Substitutions in a minibinder against bacterial MsrB

The target was the bacterial peptide methionine sulfoxide reductase MsrB: MRLTLVLLVGLATLTVSCQTKPTPAQTKTEKQEVVASYPIQKSDQEWKKMLTEEQYYILRRQGTEYAFSGDYWDNKKKGTYYSRATGQPLFRSETKFKSGTGWPSFYKPISEDAVVEIVDRSHGMVRTEVVDSGSGSHLGHVFPDGPAPTGLRYCMNSASMIFVADGEPLPEIVQQWQEKFGK

The starting design was a helical minibinder of 90 residues: MSEVERAFEEVRELLKKMSKEEKHEYFREFYKKLGKEGLEEMYGSLSIEELEKLYEFFKELALDPDLQGGMDDGMIMMLDHILHEIEKKQ

A model of the two together, with the target as the first chain:
Amino acid sequence: MRLTLVLLVGLATLTVSCQTKPTPAQTKTEKQEVVASYPIQKSDQEWKKMLTEEQYYILRRQGTEYAFSGDYWDNKKKGTYYSRATGQPLFRSETKFKSGTGWPSFYKPISEDAVVEIVDRSHGMVRTEVVDSGSGSHLGHVFPDGPAPTGLRYCMNSASMIFVADGEPLPEIVQQWQEKFGK
Amino acid sequence: MSEVERAFEEVRELLKKMSKEEKHEYFREFYKKLGKEGLEEMYGSLSIEELEKLYEFFKELALDPDLQGGMDDGMIMMLDHILHEIEKKQ
């Protein structure tokens, strides 16, 4: 007994035209209290110049890419995932697993220093946000429902990362990170 | 009851009849079939009032114990995009 997605889309129900004033929704602003602890700090205008609109939405406004729309949810190549914002290494392909969620999932970061975990109270919920340690840019969330050995699921936005297959040349932003921080 | 609210009630009735695994597959297929363009068309055509109702419905889904363990991520994704759309329409 399964309904098709057509019924949920309910195209006929989307033709209703009822208008009222909106109630303002909460924003994800609590993260800014930690900005001074990150080694890479840029103004909002500088971020907007270097990032696409989608990348900015995700990395700086804590947005979430659409399920199954990113480049990496089904990526099985060997390599390293780097921060789109900083070029720092974040995850190795060996820790990637199929979660069925529509986002790339990892059971641990490349190192404990790669990410920072922050309480996220958006939408009246309590989750654990994961940001890169270099700039505090949003990557995704971590959940305690993952596989062995860690029991953790790092659910990441593809648009927040750059994948580089083993043996391929590193993008300039990754090289700049390595030159500055030696990692 | 608005047509949007009737659609939500139909979905609730369907979900009552589903196992946890069936609920996960139902929403996985929903997101896959619509994709980015379909989802953007759906909520882009809604008024702010209708978007607020859609927000509350997906928040209800995000809290469903049977959708925990990954599919709540899809519901929270919808919340993020609905809020963004409301901001754009204001």
């Amino acid at each position: 007994m399964r309904l098709t997605l057509v019924l949920l889309v309910g195209l006929a129900t989307l033709t209703v035209s009822c208008q009222t004033k909106p109630t303002p929704a909460q924003t994800k602003t609590e993260k800014q209290e930690v900005v001074a602890s990150y080694p890479i700090q840029k103004s909002d205008q500088e971020w907007k110049k270097m990032l696409t609109e989608e990348q900015y939405y995700i990395l700086r406004r804590q947005g979430t890419e659409y399920a199954f729309s990113g480049d990496y949810w089904d990526n099985k190549k060997k390599g390293t995932y780097y921060s789109r914002a900083t070029g720092q290494p974040l995850f190795r392909s060996e820790t990637k697993f199929k979660s069925g969620t529509g986002w790339p999932s990892f059971y641990k970061p490349i190192s404990e220093d790669a990410v920072v975990e922050i309480v996220d109270r958006s939408h009246g919920m309590v989750r654990t946000e994961v940001v890169d340690s270099g700039s505090g840019s949003h990557l995704g969330h971590v959940f305690p429902d993952g596989p062995a050995p860690t029991g953790l699921r790092y659910c990441m936005n593809s648009a927040s990362m750059i994948f580089v297959a083993d043996g391929e040349p590193l993008p300039e932003i990754v090289q700049q990170w390595q030159e500055k921080f030696g990692k | 009851m608005s047509e949007v609210e009737r659609a939500f009630e139909e979905v609730r009735e369907l979900l009552k009849k589903m196992s946890k695994e069936e609920k996960h597959e139902y929403f996985r297929e929903f997101y896959k079939k619509l994709g980015k363009e379909g989802l953007e068309e759906m909520y882009g055509s809604l008024s702010i009032e209708e978007l607020e109702k859609l927000y509350e419905f997906f928040k209800e889904l995000a809290l469903d114990p049977d959708l925990q363990g990954g599919m709540d991520d899809g519901m929270i994704m919808m919340l993020d995009h609905i809020l963004h759309e409301i901001e754009k329409k204001q």

The site centred on target loops carrying T64, Y66, F68, W103, H123 and M125, flanked by a helix bearing E53, E54 and Y57 and by strands bearing F143 and R153. The binder laid its fifth helix across this surface, with its fourth beside target H123, its third against Y66 and its second against F68. Its first two helices also met the target's hydrophobic N-terminal helix. All structures and binding outcomes here were computed by a prediction model, and none was measured in an assay.

The variant E52Q+L79Y+L83M came out far behind the starting design in the prediction. Binder position 52 made no steady contact either way. Y79 lay against target H123 as the leucine had, but M83 let go of that histidine, and binder Y55 lost both its hydrogen bond and its packing there. The larger ring may have crowded the spot, though no substitution was tested alone.

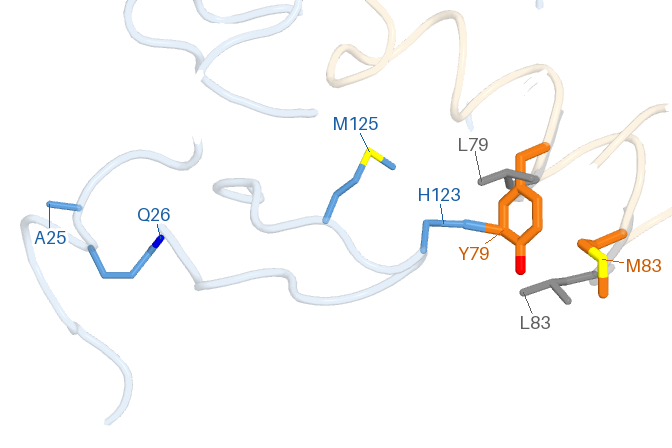
L79Y and L83M near target H123 and M125, with old side chains gray, new ones orange and target residues blue. Dashes in these pictures mark polar contacts in a single prediction; some don't hold up in repeat predictions, and the text doesn't count them.

K59L+A62R+Q90E also finished behind. In the binder's fourth helix, K59 had hydrogen-bonded to the backbone of target H123, which a leucine side chain cannot do, and L59 only grazed it. R62 lay more fully on target M125 than the alanine had, while position 90 stayed clear of the target. The lost bond was a plausible cost.

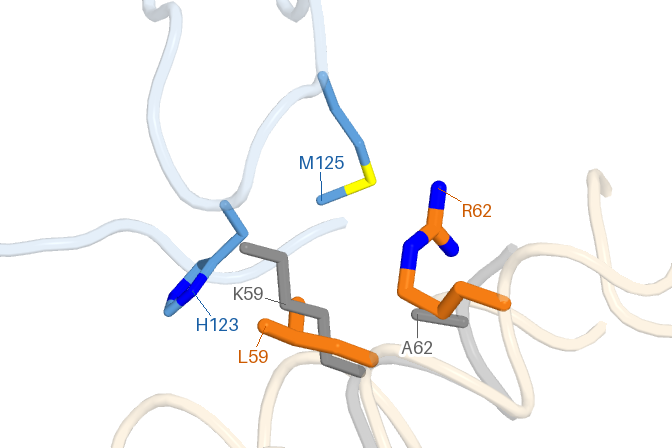
K59L and A62R with target H123 and M125, the old binder laid onto the new pose.

With H81E, the prediction put the variant behind the starting design. Binder H81, in the fifth helix, had rested on target Y57 and Y66 and hydrogen-bonded to Y66 and the T64 backbone. Glutamate bonded to both tyrosines but gave up the backbone bond and the packing on Y57. A negative charge near the target's acidic helix was probably unwelcome too.

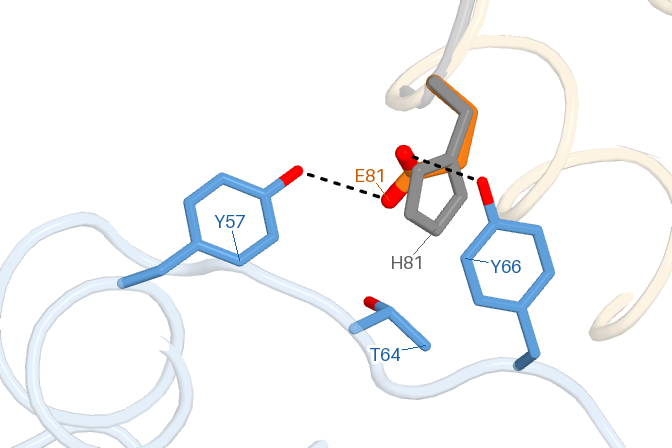
H81E with target Y57, T64 and Y66, the old binder laid onto the new pose.

H81R came out ahead and became the best design so far. The arginine kept the packing on both target tyrosines and the bond to the T64 backbone, and traded the Y66 hydrogen bond for a salt bridge to target E54. Binder D80 also gained a backbone hydrogen bond with target Y57. Arginine seemed suited to both jobs here, covering the rings and reaching the acid.

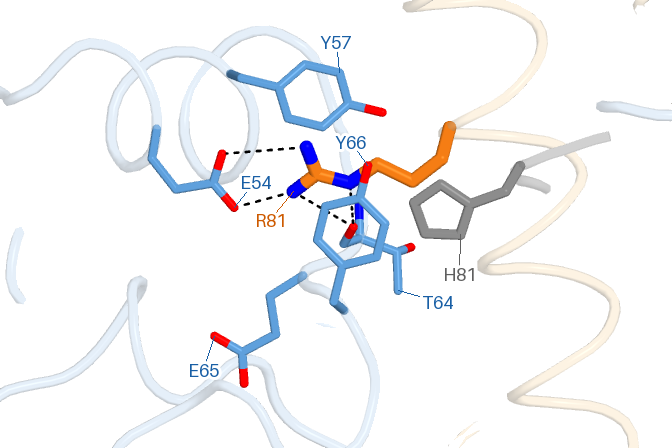
H81R with target E54, Y57, T64 and Y66.

Added to that design, F30Y+L34E+H84R moved ahead in the prediction and was carried forward. In the binder's second helix, Y30 touched target L7 and L8 where phenylalanine had touched only L7, and E34 settled against L8 where leucine had merely brushed T4. In the fifth helix, R84 kept the histidine's contact with target Y57 and added salt bridges to E53 and E54. That charge pairing was an attractive explanation, but the credit belonged to the set.

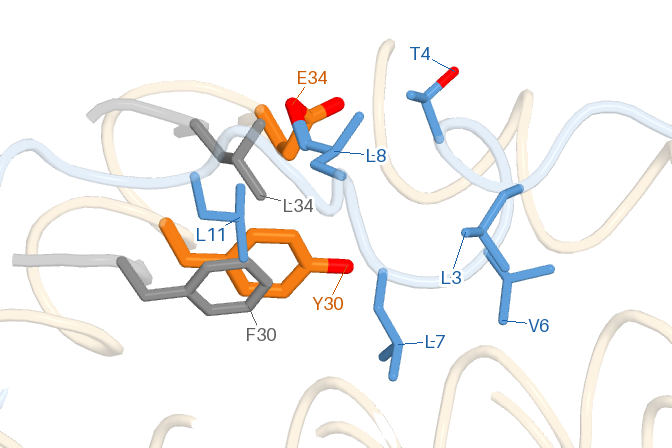
F30Y and L34E beside target T4, L7, L8 and L11.

Y30H+E50D+Y55Q fell far behind the best design so far. Binder H30 held target L7 but not L8, and position 50 made no steady contact. Q55 lost the tyrosine's hydrogen bond and packing with target H123, and binder R84 parted from target E54. Giving up both tyrosines probably thinned the interface in separate places.

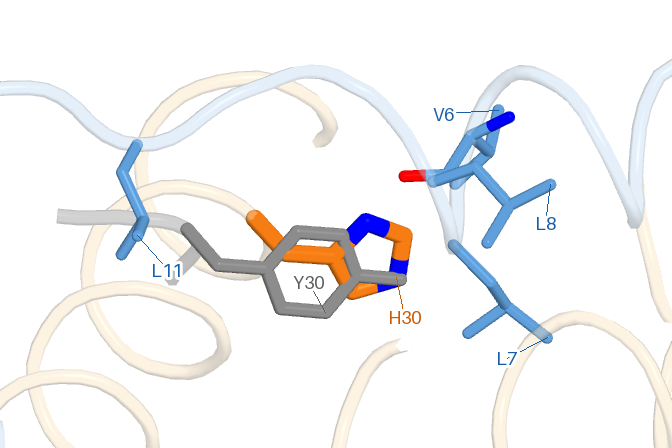
Y30H beside target L7, L8 and L11.

The single substitution L39Q came out behind. Glutamine in the binder's third helix still lay against target Y66, but the pose shifted, and binder E40 lost its hydrogen bond to that tyrosine and M77 its packing on it. New contacts elsewhere did not compensate. The ring apparently preferred a nonpolar neighbour at this position.

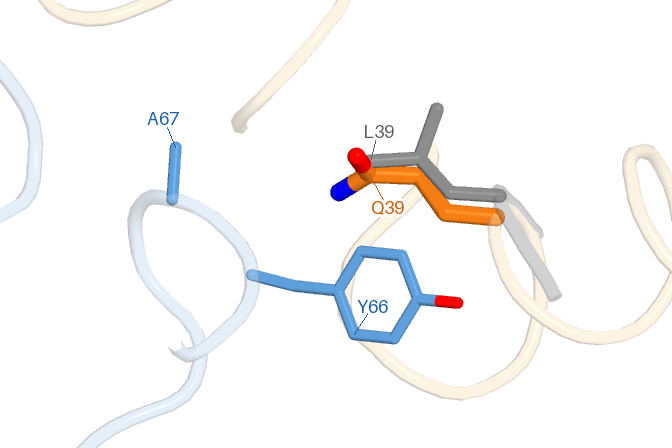
L39Q with target Y66 and A67, the old binder laid onto the new pose.

For E22L+E50A+R81K, the prediction was far behind. Binder L22 gained a contact with target L14, and A50 made none. K81 retained the T64 backbone bond and the Y66 packing but lost target E54 and Y57, while binder R84 lost its bridge to E53. Positive charge alone seemed insufficient at 81, lysine being shorter and lacking arginine's flat end, though the other substitutions may have contributed.

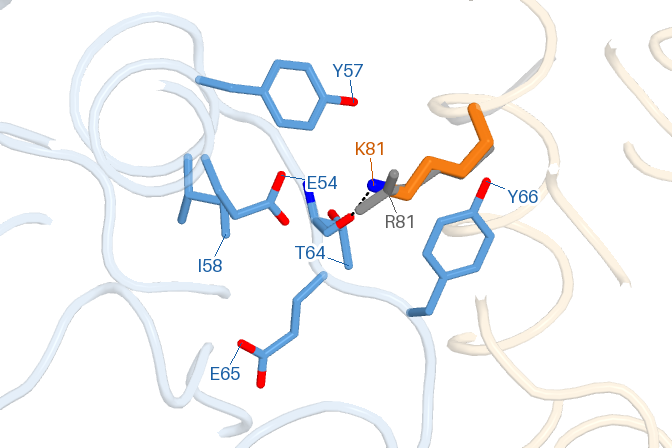
R81K with target E54, Y57, T64 and Y66.

S45E came out about level and was not kept. The serine in the binder's third helix had no steady partner, and the glutamate lay against target R2 without forming a salt bridge. This peripheral contact brought no clear predicted benefit.

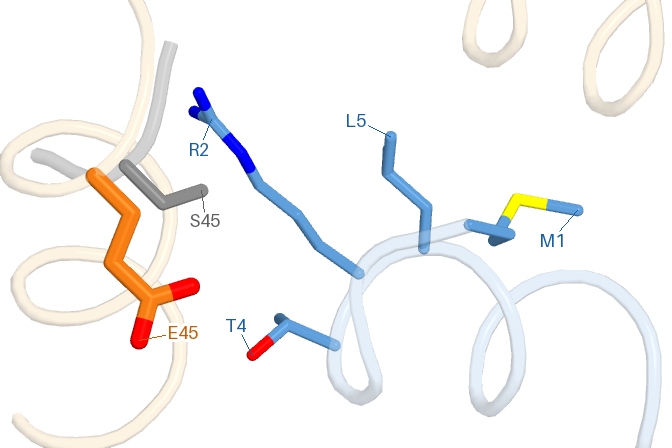
S45E near target M1, R2, T4 and L5.

E3D+L79F+E87K landed far behind the best design so far. Binder positions 3 and 87 had no steady contacts before or after. F79 touched target M125 as well as H123, yet binder Y55 stopped packing on H123, and E40 lost its bond to target Y66. As with the earlier tyrosine, a ring at 79 coincided with a disturbed Y55, suggesting too little room, although neither ring was tried alone.

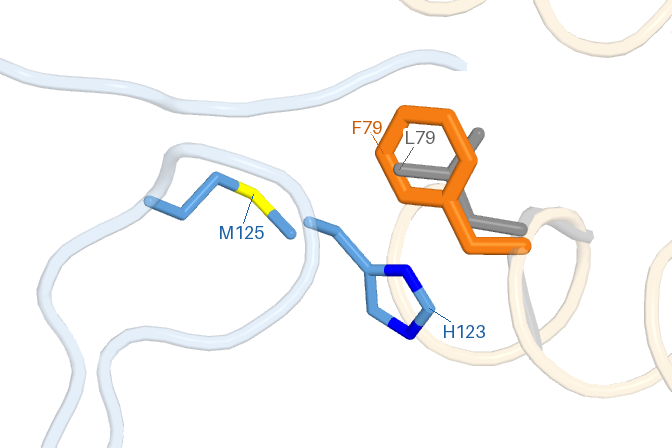
L79F with target H123 and M125.

The prediction placed Y30F+E40L+R81H behind. Binder F30 touched target L5 instead of L7 and L8, and L40 stayed on target Y66 without the glutamate's hydrogen bond. H81 regained its own bond to Y66 but gave up the bridge to target E54. This agreed with the earlier preference for arginine, without isolating it.

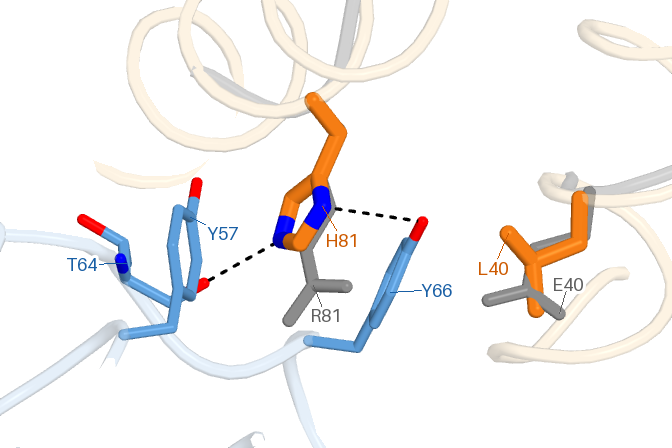
R81H and E40L with target Y57, T64 and Y66, the old binder laid onto the new pose.

M18L left the prediction about level. Neither side chain, in the loop after the binder's first helix, made steady contact with the target, and the methionine stayed.

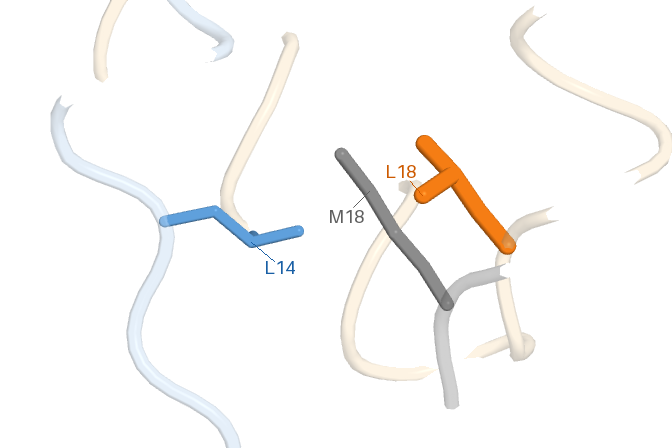
M18L near target L14.

E87R likewise came out about even and was dropped. Although it added another arginine to the binder's fifth helix, that side chain found no steady partner, just as the glutamate had found none.

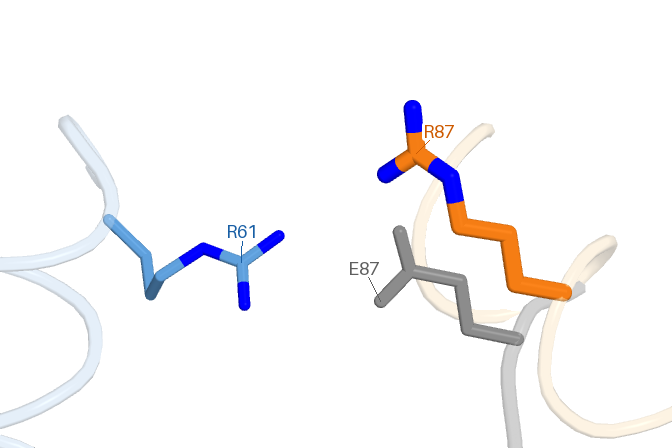
E87R near target R61.

Y55I came out behind in the prediction. Isoleucine replaced neither the tyrosine's packing on target H123 nor its hydrogen bond, and binder K59 and L63 lost their holds on the H123 backbone and M125. With glutamine also having lost contact here, the tyrosine's reach and hydroxyl appeared to anchor the fourth helix to this target loop.

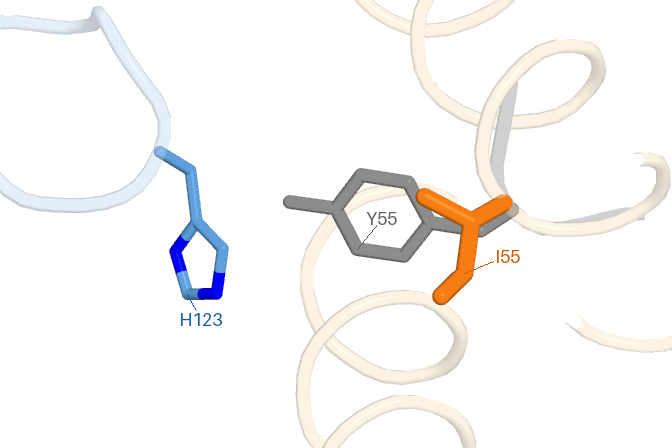
Y55I with target H123.

Y43L finished ahead and became the best design so far. By this stage the tyrosine in the binder's third helix only skimmed target Y66, and the leucine did the same. Binder E40 lost its hydrogen bond to Y66, and V11 its contact with target L7, so the contacts did not explain the gain.

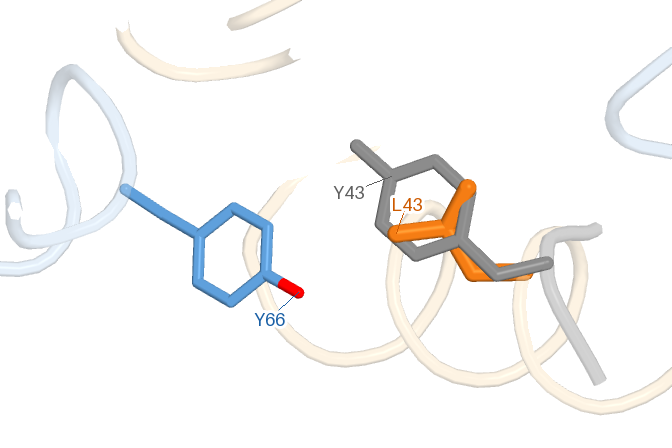
Y43L with target Y66.

K32W came out about level with that design and was not kept. Tryptophan in the binder's second helix preserved the lysine's packing on target F68 and also reached target W73. Binder D72 gained a bridge to target R153, while L63 left target M125. The added aromatic surface gave no net predicted advantage.

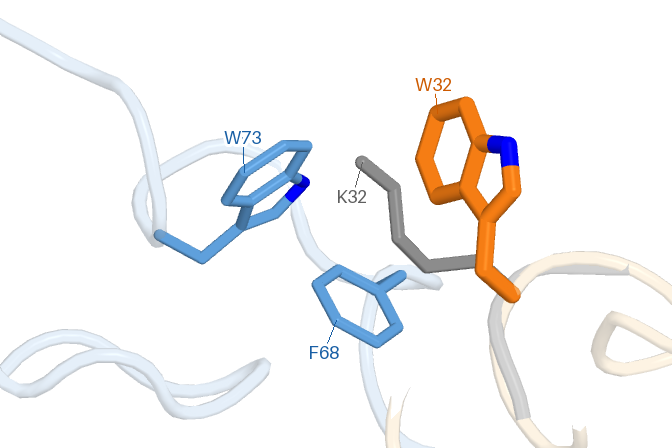
K32W with target F68 and W73, the old binder laid onto the new pose.

The best design overall carried F30Y+L34E+Y43L+H81R+H84R and came out far ahead of the start in the prediction, with a confidently modelled interface.

Its sequence was: MSEVERAFEEVRELLKKMSKEEKHEYFREYYKKEGKEGLEEMLGSLSIEELEKLYEFFKELALDPDLQGGMDDGMIMMLDRILREIEKKQ

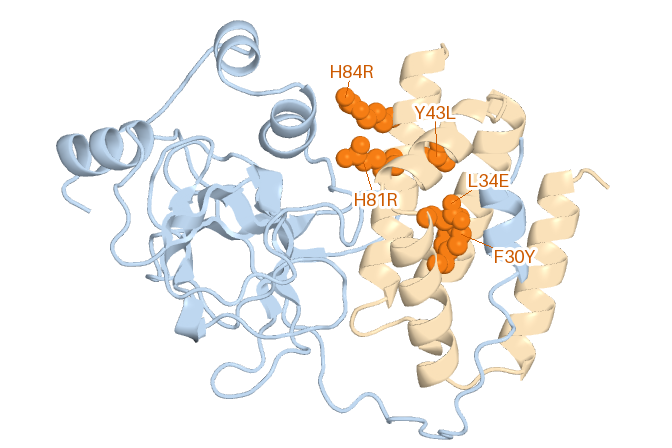
The final complex, with the target pale blue, the binder pale orange and side chains that differ from the start as orange spheres.

The predictions favored a fifth helix with arginine at binder 81, lying on target Y57 and Y66 and reaching E54. R84 near target E53 complemented it, though it arrived in a set with E34 and with Y30, which lay on the target's N-terminal leucines. Around target H123 they favored tyrosine at binder 55 and, less certainly, lysine at 59 and leucine at 79. Beside target Y66 they favored leucine at binder 39 and 43. Binder D73, I76, M77 and D80 also carried the modelled interface, with D73 bridging to target R153, but were never varied.

The predictions argued against an acid at binder 81, a polar side chain at 39 and removal of the ring at 55. Lysine at 81 and aromatics at 79 were suspect, though tested only in combination. Extra bulk or charge at the edges, at binder 32, 45 or 87, brought no predicted gain.